The starting design was a 115-residue nanobody set against the ATP-dependent Clp protease proteolytic subunit from Holosporaceae, touching it with all three CDRs and part of the framework. Every structure and every effect on binding described here was computed, not measured.

Target sequence: MNVIPSVIDQTIKGERSYDIFSRLLKDRIIFLTGEINDEVATLICAQILFLESQSSEDIYIYINSPGGSITSALAIYDTMQFVSINVNTVCMGQACSAGSMLLCAGKKRFILKNARVLLHQPLGQMKGQAKDLDIYVTEINRLKDIVLEIYYSHTGIDRKKLESFFDRDTFFRADESKKLGIIDEIMEKDSKKTLKRSITKK

Starting nanobody: QVQLVESGGGLVQAGGSLRLSCAASGFTSDPDVMYWYRQAPGKEREWVAAIRVVSGHTEYADSVKGRFTISRDNAKNTVYLQMNSLKPEDTAVYYCYVLQGREYWGQGTQVTVSA

Residues are numbered sequentially along each chain, not by an antibody scheme. The nanobody's Val33, Tyr35 and Leu99 lay around the end of a target helix carrying Tyr152, Ser153 and His154, and the loop that follows through Thr155 and Gly156. In CDR1, Asp32 formed a salt bridge with the target's Lys107. In CDR2, Arg52 hydrogen-bonded to the target backbone and paired with Asp184, while Glu59 paired with the target's Lys161.

The first mutant combined V54E in CDR2 with L99Y in CDR3, and was predicted to destabilize the complex severely. Val54 had rested against the target's Asp184, and Leu99 against its Ser153. A glutamate beside an aspartate could be repelled, and a tyrosine might crowd the helix, but the mutant had no reliable pose in which to check either idea. The starting design remained the running best.

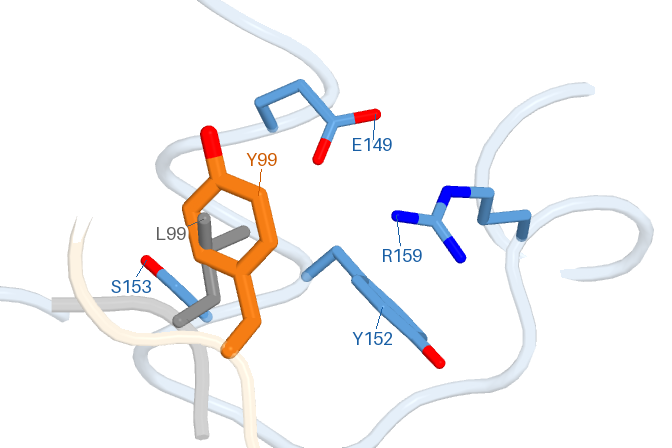
L99Y near the target's Glu149, Tyr152, Ser153 and Arg159, with the old side chain in gray, the new one in orange and target residues in blue. Each close-up shows one of several predicted models, with close polar atoms joined by dashes; some don't hold up in repeat predictions, and the text doesn't count them.

With E59W in CDR2 and L99M in CDR3, the modelled interface improved. Position 59 gave up its salt bridge to Lys161, and the tryptophan instead lay against the target's Thr155, Gly156, Ile157 and Gly181 and hydrogen-bonded to the backbone of Leu180. Glycines leave the main chain exposed, which plausibly suits a broad, flat ring. Met99 covered the target's Glu149, Tyr152 and Ser153 and made a backbone hydrogen bond to Ser153, where leucine had only leaned on the serine. This mutant alone could not divide the credit, and both edits went into the new running best.

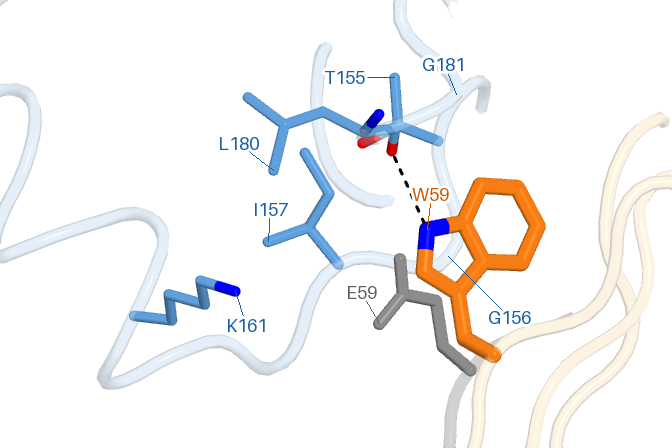
E59W with the target's Thr155, Gly156, Ile157, Lys161, Leu180 and Gly181.

Next came Y35L in CDR1 and Y97L in CDR3, a pair predicted to be very harmful. Both tyrosines had lain against the target's Tyr152, and Tyr35 had also hydrogen-bonded to the backbone of Tyr152 and Thr155. Leucine cannot make such bonds with its side chain, which may have mattered, but no trustworthy pose emerged and the edits could not be judged separately. Neither was kept.

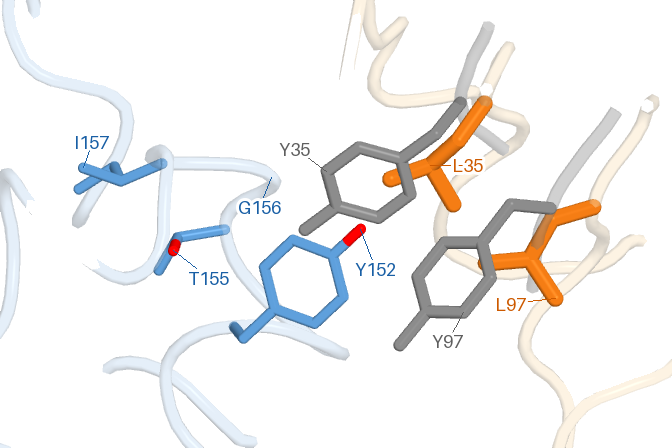
Y35L and Y97L with the target's Tyr152, Thr155, Gly156 and Ile157.

M99F, on its own, made the modelled interaction much weaker. Phenylalanine held on to the target's Glu149 but lost the contacts with Tyr152 and Ser153, including the backbone hydrogen bond. The likely explanation is shape, since a flexible methionine can settle along a helix surface that a rigid ring follows less easily. Met99 stayed.

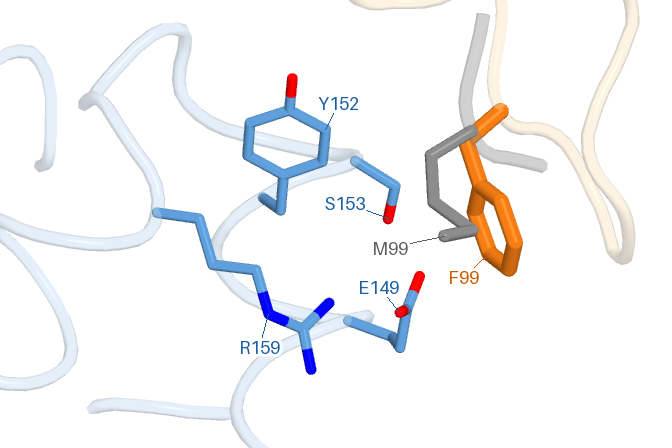
M99F beside the target's Glu149, Tyr152, Ser153 and Arg159.

The single edit Y35R was predicted to stabilize the complex. Arginine preserved the tyrosine's hydrogen bonds to the backbone of the target's Tyr152 and Thr155, along with its packing against Tyr152 and Gly156. It added hydrogen bonds to the backbone of Ile157 and the side chain of Tyr152. The end of a helix exposes carbonyl oxygens, and a long, positively charged side chain with several donors seems well suited to reaching them. The running best now carried Arg35, Trp59 and Met99.

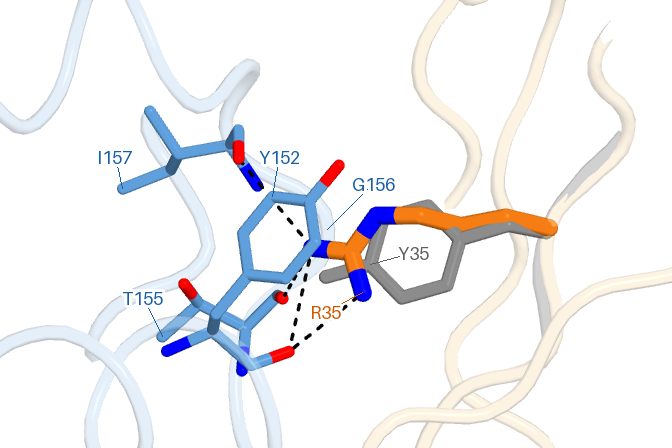
Y35R with the target's Tyr152, Thr155, Gly156 and Ile157.

When R35H was tried, the modelled interface deteriorated. Histidine still touched and hydrogen-bonded to the target's Tyr152, but the bonds to the backbone and the contact with Gly156 were gone. It was probably too short to span the helix end and the loop as arginine did, and Arg35 was retained.

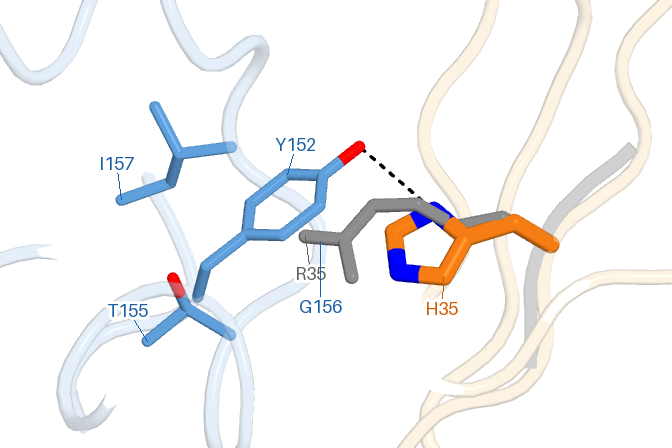
R35H with the target's Tyr152, Thr155, Gly156 and Ile157.

W59T together with Y97L was predicted to be deleterious. Threonine found a hydrogen bond to the backbone of the target's Gly156, but surrendered the tryptophan's broad contact from Thr155 across to Leu180 and Gly181. Leu97 still lay against Tyr152, while Arg35 lost part of its hold on Tyr152 and Gly156. The contacts pointed more toward position 59, though both edits may have contributed, and both were dropped.

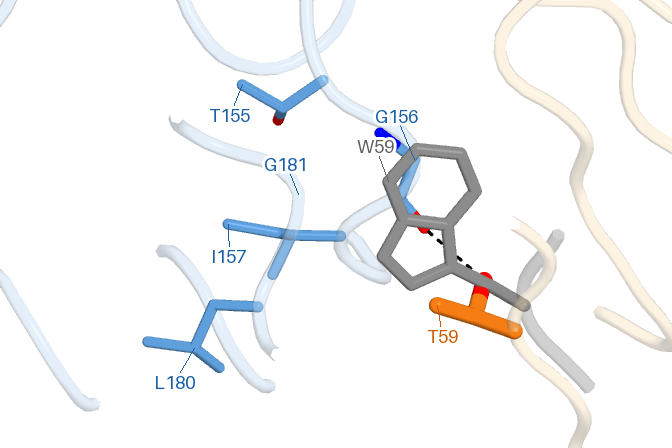
W59T with the target's Thr155, Gly156, Ile157, Leu180 and Gly181.

A mutant carrying R35K and W59R was predicted to destabilize the complex greatly. It could not be placed on the target with confidence, so any explanation is tentative. Lysine keeps arginine's charge without its wide fan of donors, and an arginine at 59 would put positive charge where glutamate had once paired with the target's Lys161. The running best was unchanged.

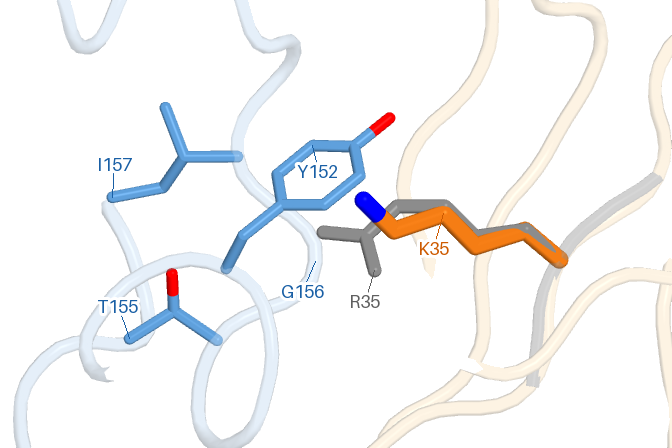
R35K, laid onto the earlier design's pose, with the target's Tyr152, Thr155, Gly156 and Ile157.

G101S, in CDR3, was predicted to be neutral. The glycine had only brushed the target's Glu149 and Ser153, and the serine only brushed Glu149. This position apparently sat too far toward the edge for a small side chain to matter, and the edit was not adopted.

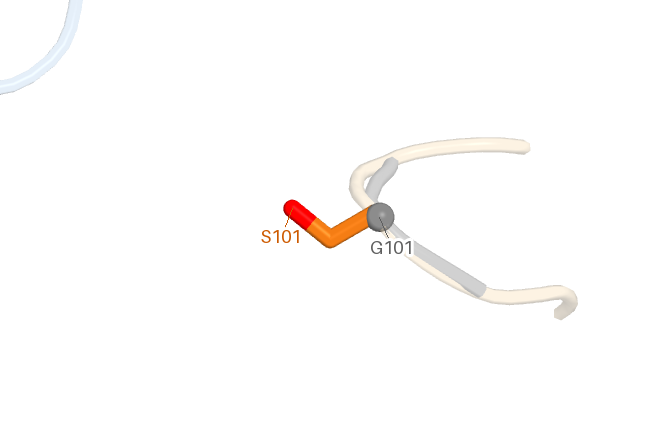
G101S, with no target residue close enough to be drawn.

Under R35Y and W59E, the modelled interaction became far weaker. No dependable pose was found. Both edits restored starting residues, leaving Met99 as the only difference from the original nanobody. The earlier design with Tyr35, Trp59 and Met99 had docked and differed from this one only at 59, which suggests that the tryptophan was important and that methionine alone was not enough. The contacts do not explain why this mutant lacked a pose when the start had one. Arg35 and Trp59 remained.

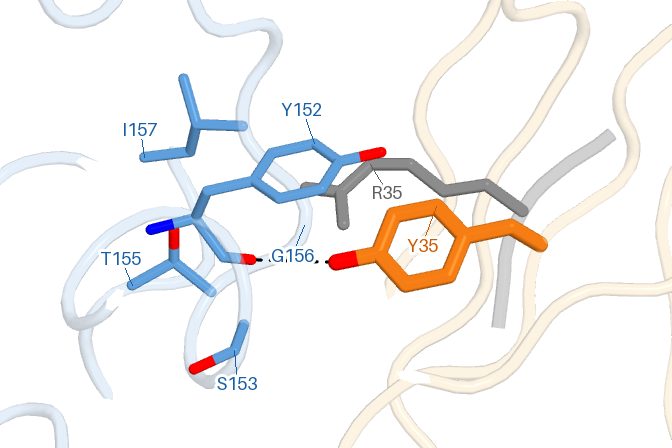
R35Y with the target's Tyr152, Ser153, Thr155, Gly156 and Ile157.

Two CDR1 edits, D32G and R35S, were together predicted to be harmful. Asp32 had paired with the target's Lys107 and hydrogen-bonded to His154, whereas glycine merely grazed Ser153. Ser35 made no lasting contact with the target. The nanobody's Asp30 took over the salt bridge to Lys107, but that apparently could not make up for shortening two well-connected side chains. Neither edit was carried forward.

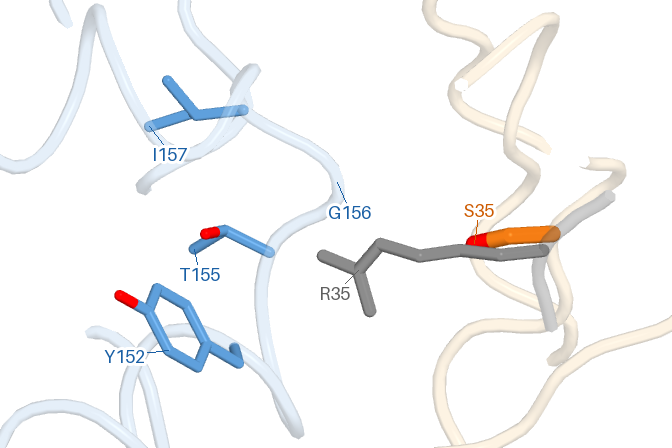
R35S with the target's Tyr152, Thr155, Gly156 and Ile157.

The modelled interface deteriorated sharply with V33Q. This CDR1 valine had sat snugly against the target's Ser153, His154 and Thr155. Glutamine made only glancing contact with that stretch, and Met99 lost its contact with Glu149. A longer, polar side chain seems to have been a poor match for a spot that a compact hydrophobic one already filled, so Val33 stayed.

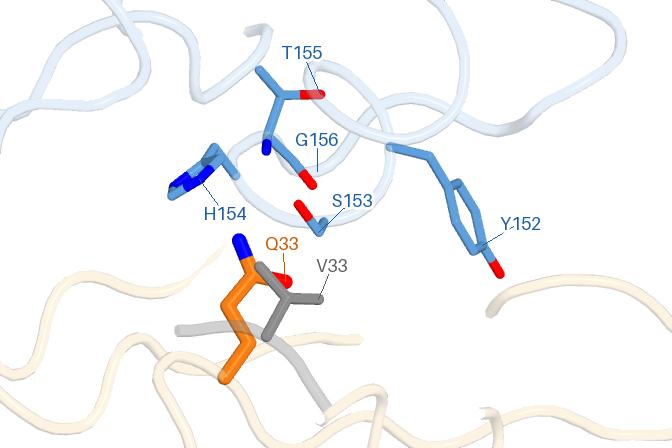
V33Q against the target's Tyr152, Ser153, His154, Thr155 and Gly156.

Pairing V54G with S55A in CDR2 was predicted to be harmless, though it brought no gain. Glycine gave up the valine's contact with the target's Lys107, and alanine rested against Asp184 just as serine had. Neither the valine side chain nor the serine hydroxyl appeared to contribute much. The running best was left as it was.

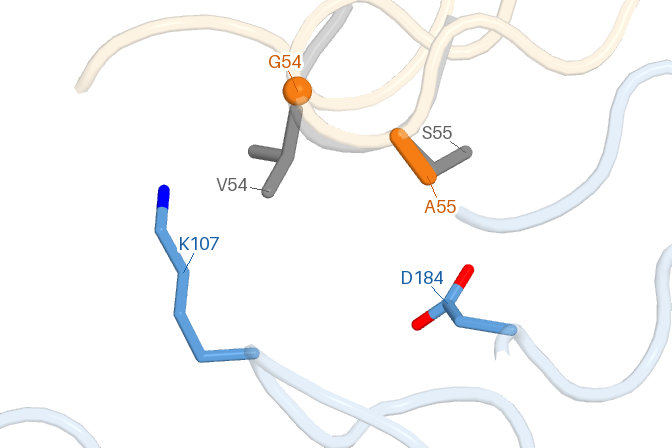
S55A and V54G with the target's Lys107 and Asp184.

Y97W and Q100I, both in CDR3, weakened the modelled interaction. Tryptophan still lay against the target's Tyr152, and isoleucine lost the faint contact that glutamine had made with Ser153. Meanwhile Met99 came away from Tyr152, and the nanobody's Glu103 ended up near the like-charged Glu149 of the target. The loop may have shifted unfavorably, though which edit moved it was unclear. Both were set aside.

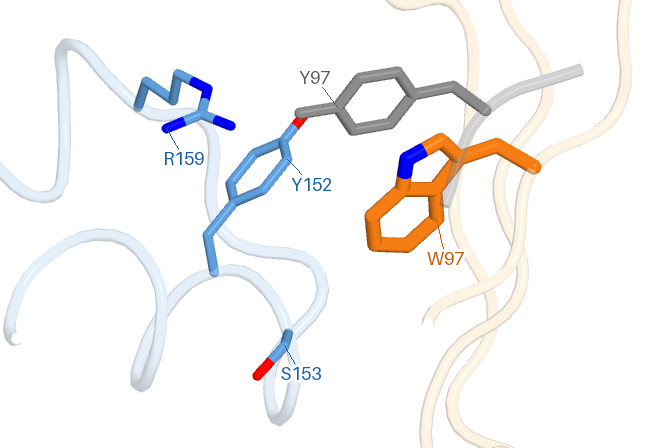
Y97W with the target's Tyr152, Ser153 and Arg159.

V33L was predicted to destabilize the complex. Leucine kept the valine's contacts and even reached the target's Gly156, but its neighbors paid for it. Asp32 no longer packed against the target's His154, and Arg35 lost both its contact with Gly156 and its hydrogen bond to the Ile157 backbone. Taken with the glutamine result, this suggests that position 33 had little spare room, even for a hydrophobic side chain. Valine was kept.

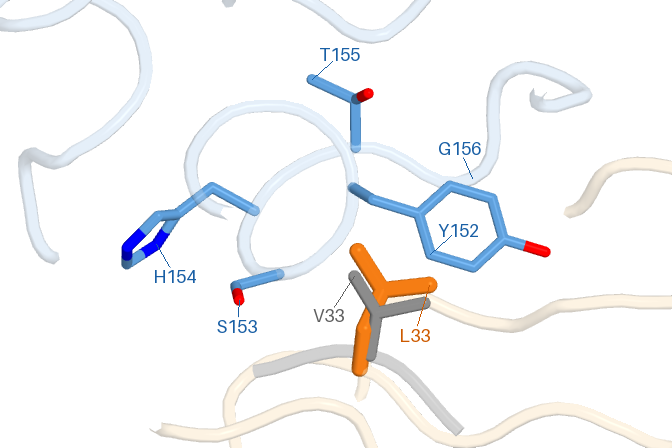
V33L against the target's Tyr152, Ser153, His154, Thr155 and Gly156.

With V54D and H57T in CDR2, the modelled interaction was essentially unchanged. Asp54 formed a salt bridge with the target's Lys107, but Asp32 lost its own, so the lysine simply changed partners. Thr57 abandoned the histidine's contacts with the target's Lys179 and Gly181. Either these contacts mattered little or the two edits offset each other, and neither was taken up.

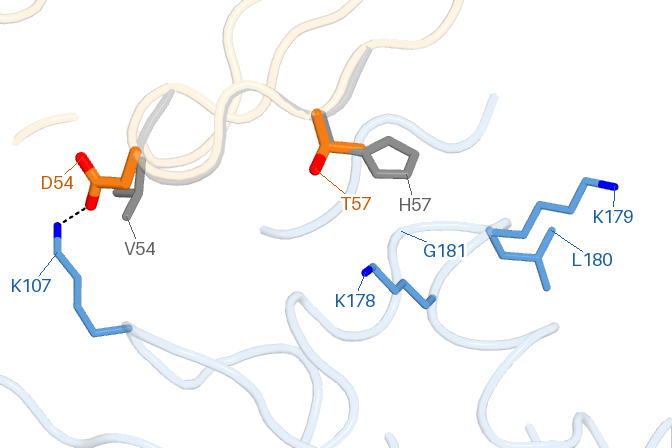
H57T and V54D with the target's Lys107, Lys178, Lys179, Leu180 and Gly181.

The combination of R52N and M99Y was predicted to be strongly deleterious. Arg52 had tied together the backbone of the target's Gly106, Lys107 and His154 and formed a salt bridge with Asp184, despite lying near the like-charged Arg109. The much shorter asparagine hardly reached this area. Tyr99 still covered the helix and hydrogen-bonded to Glu149, but lacked the backbone bond to Ser153, and several CDR1 contacts slipped. Losing the arginine's network is a plausible cause, although the tyrosine may have shared the blame. Both edits were discarded.

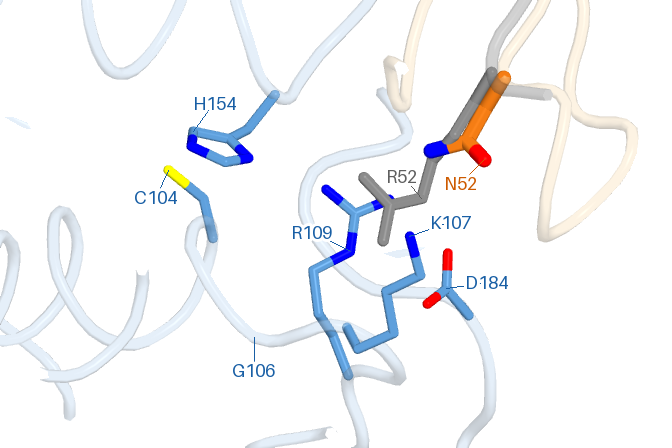
R52N with the target's Cys104, Gly106, Lys107, Arg109, His154 and Asp184.

W59I by itself made the modelled interface deteriorate. Isoleucine touched only the target's Gly156, giving up Thr155, Gly181 and the hydrogen bond to the Leu180 backbone, and Asp32 also lost its salt bridge to Lys107. Hydrophobicity alone was evidently insufficient. Tryptophan's breadth and its ring NH are the likely reasons it suited this site, and it was retained.

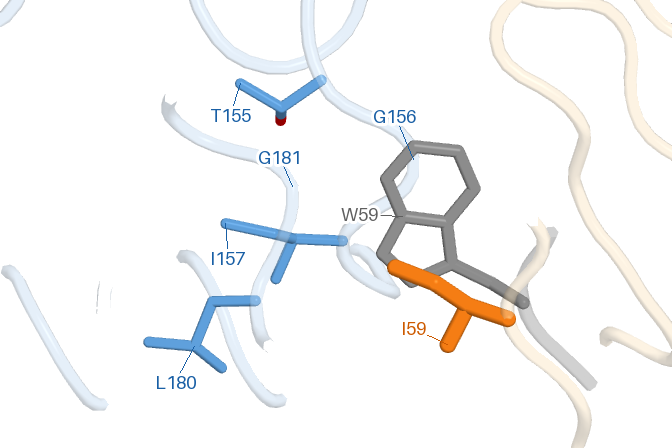
W59I with the target's Thr155, Gly156, Ile157, Leu180 and Gly181.

The best design overall was therefore the one carrying Y35R, E59W and L99M. Its modelled interaction was much stronger than that of the start, and its interface was predicted with confidence.

Final nanobody: QVQLVESGGGLVQAGGSLRLSCAASGFTSDPDVMRWYRQAPGKEREWVAAIRVVSGHTWYADSVKGRFTISRDNAKNTVYLQMNSLKPEDTAVYYCYVMQGREYWGQGTQVTVSA

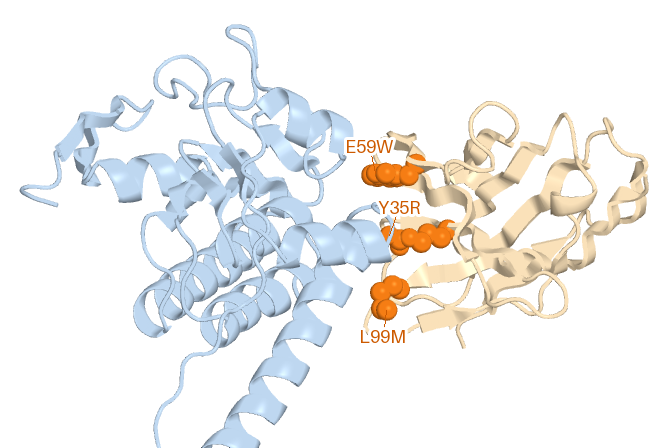
The whole final complex, with the target in pale blue, the nanobody in pale orange and the side chains that differ from the start as orange spheres.

For this target, the predictions favor a binder that grips the exposed backbone where the helix bearing Tyr152 runs into the loop around Gly156. Binder position 35 did best with arginine, a long donor able to reach both helix and loop. Position 59 did best with tryptophan, spreading from that loop to the target's Leu180 and Gly181. The favored partners were a flexible methionine at 99 and a compact valine at 33. Arg52, Asp32 and Tyr97 also look worth keeping, although they were only changed alongside other residues.

The predictions argue against shorter side chains at 35, smaller ones at 59, longer ones at 33 and aromatic rings at 99. Binder positions 54, 55, 57 and 101 accepted some substitutions without a predicted gain. A new contact deserves suspicion if it only takes a neighbor's partner or disturbs the hydrogen bonds to the target backbone.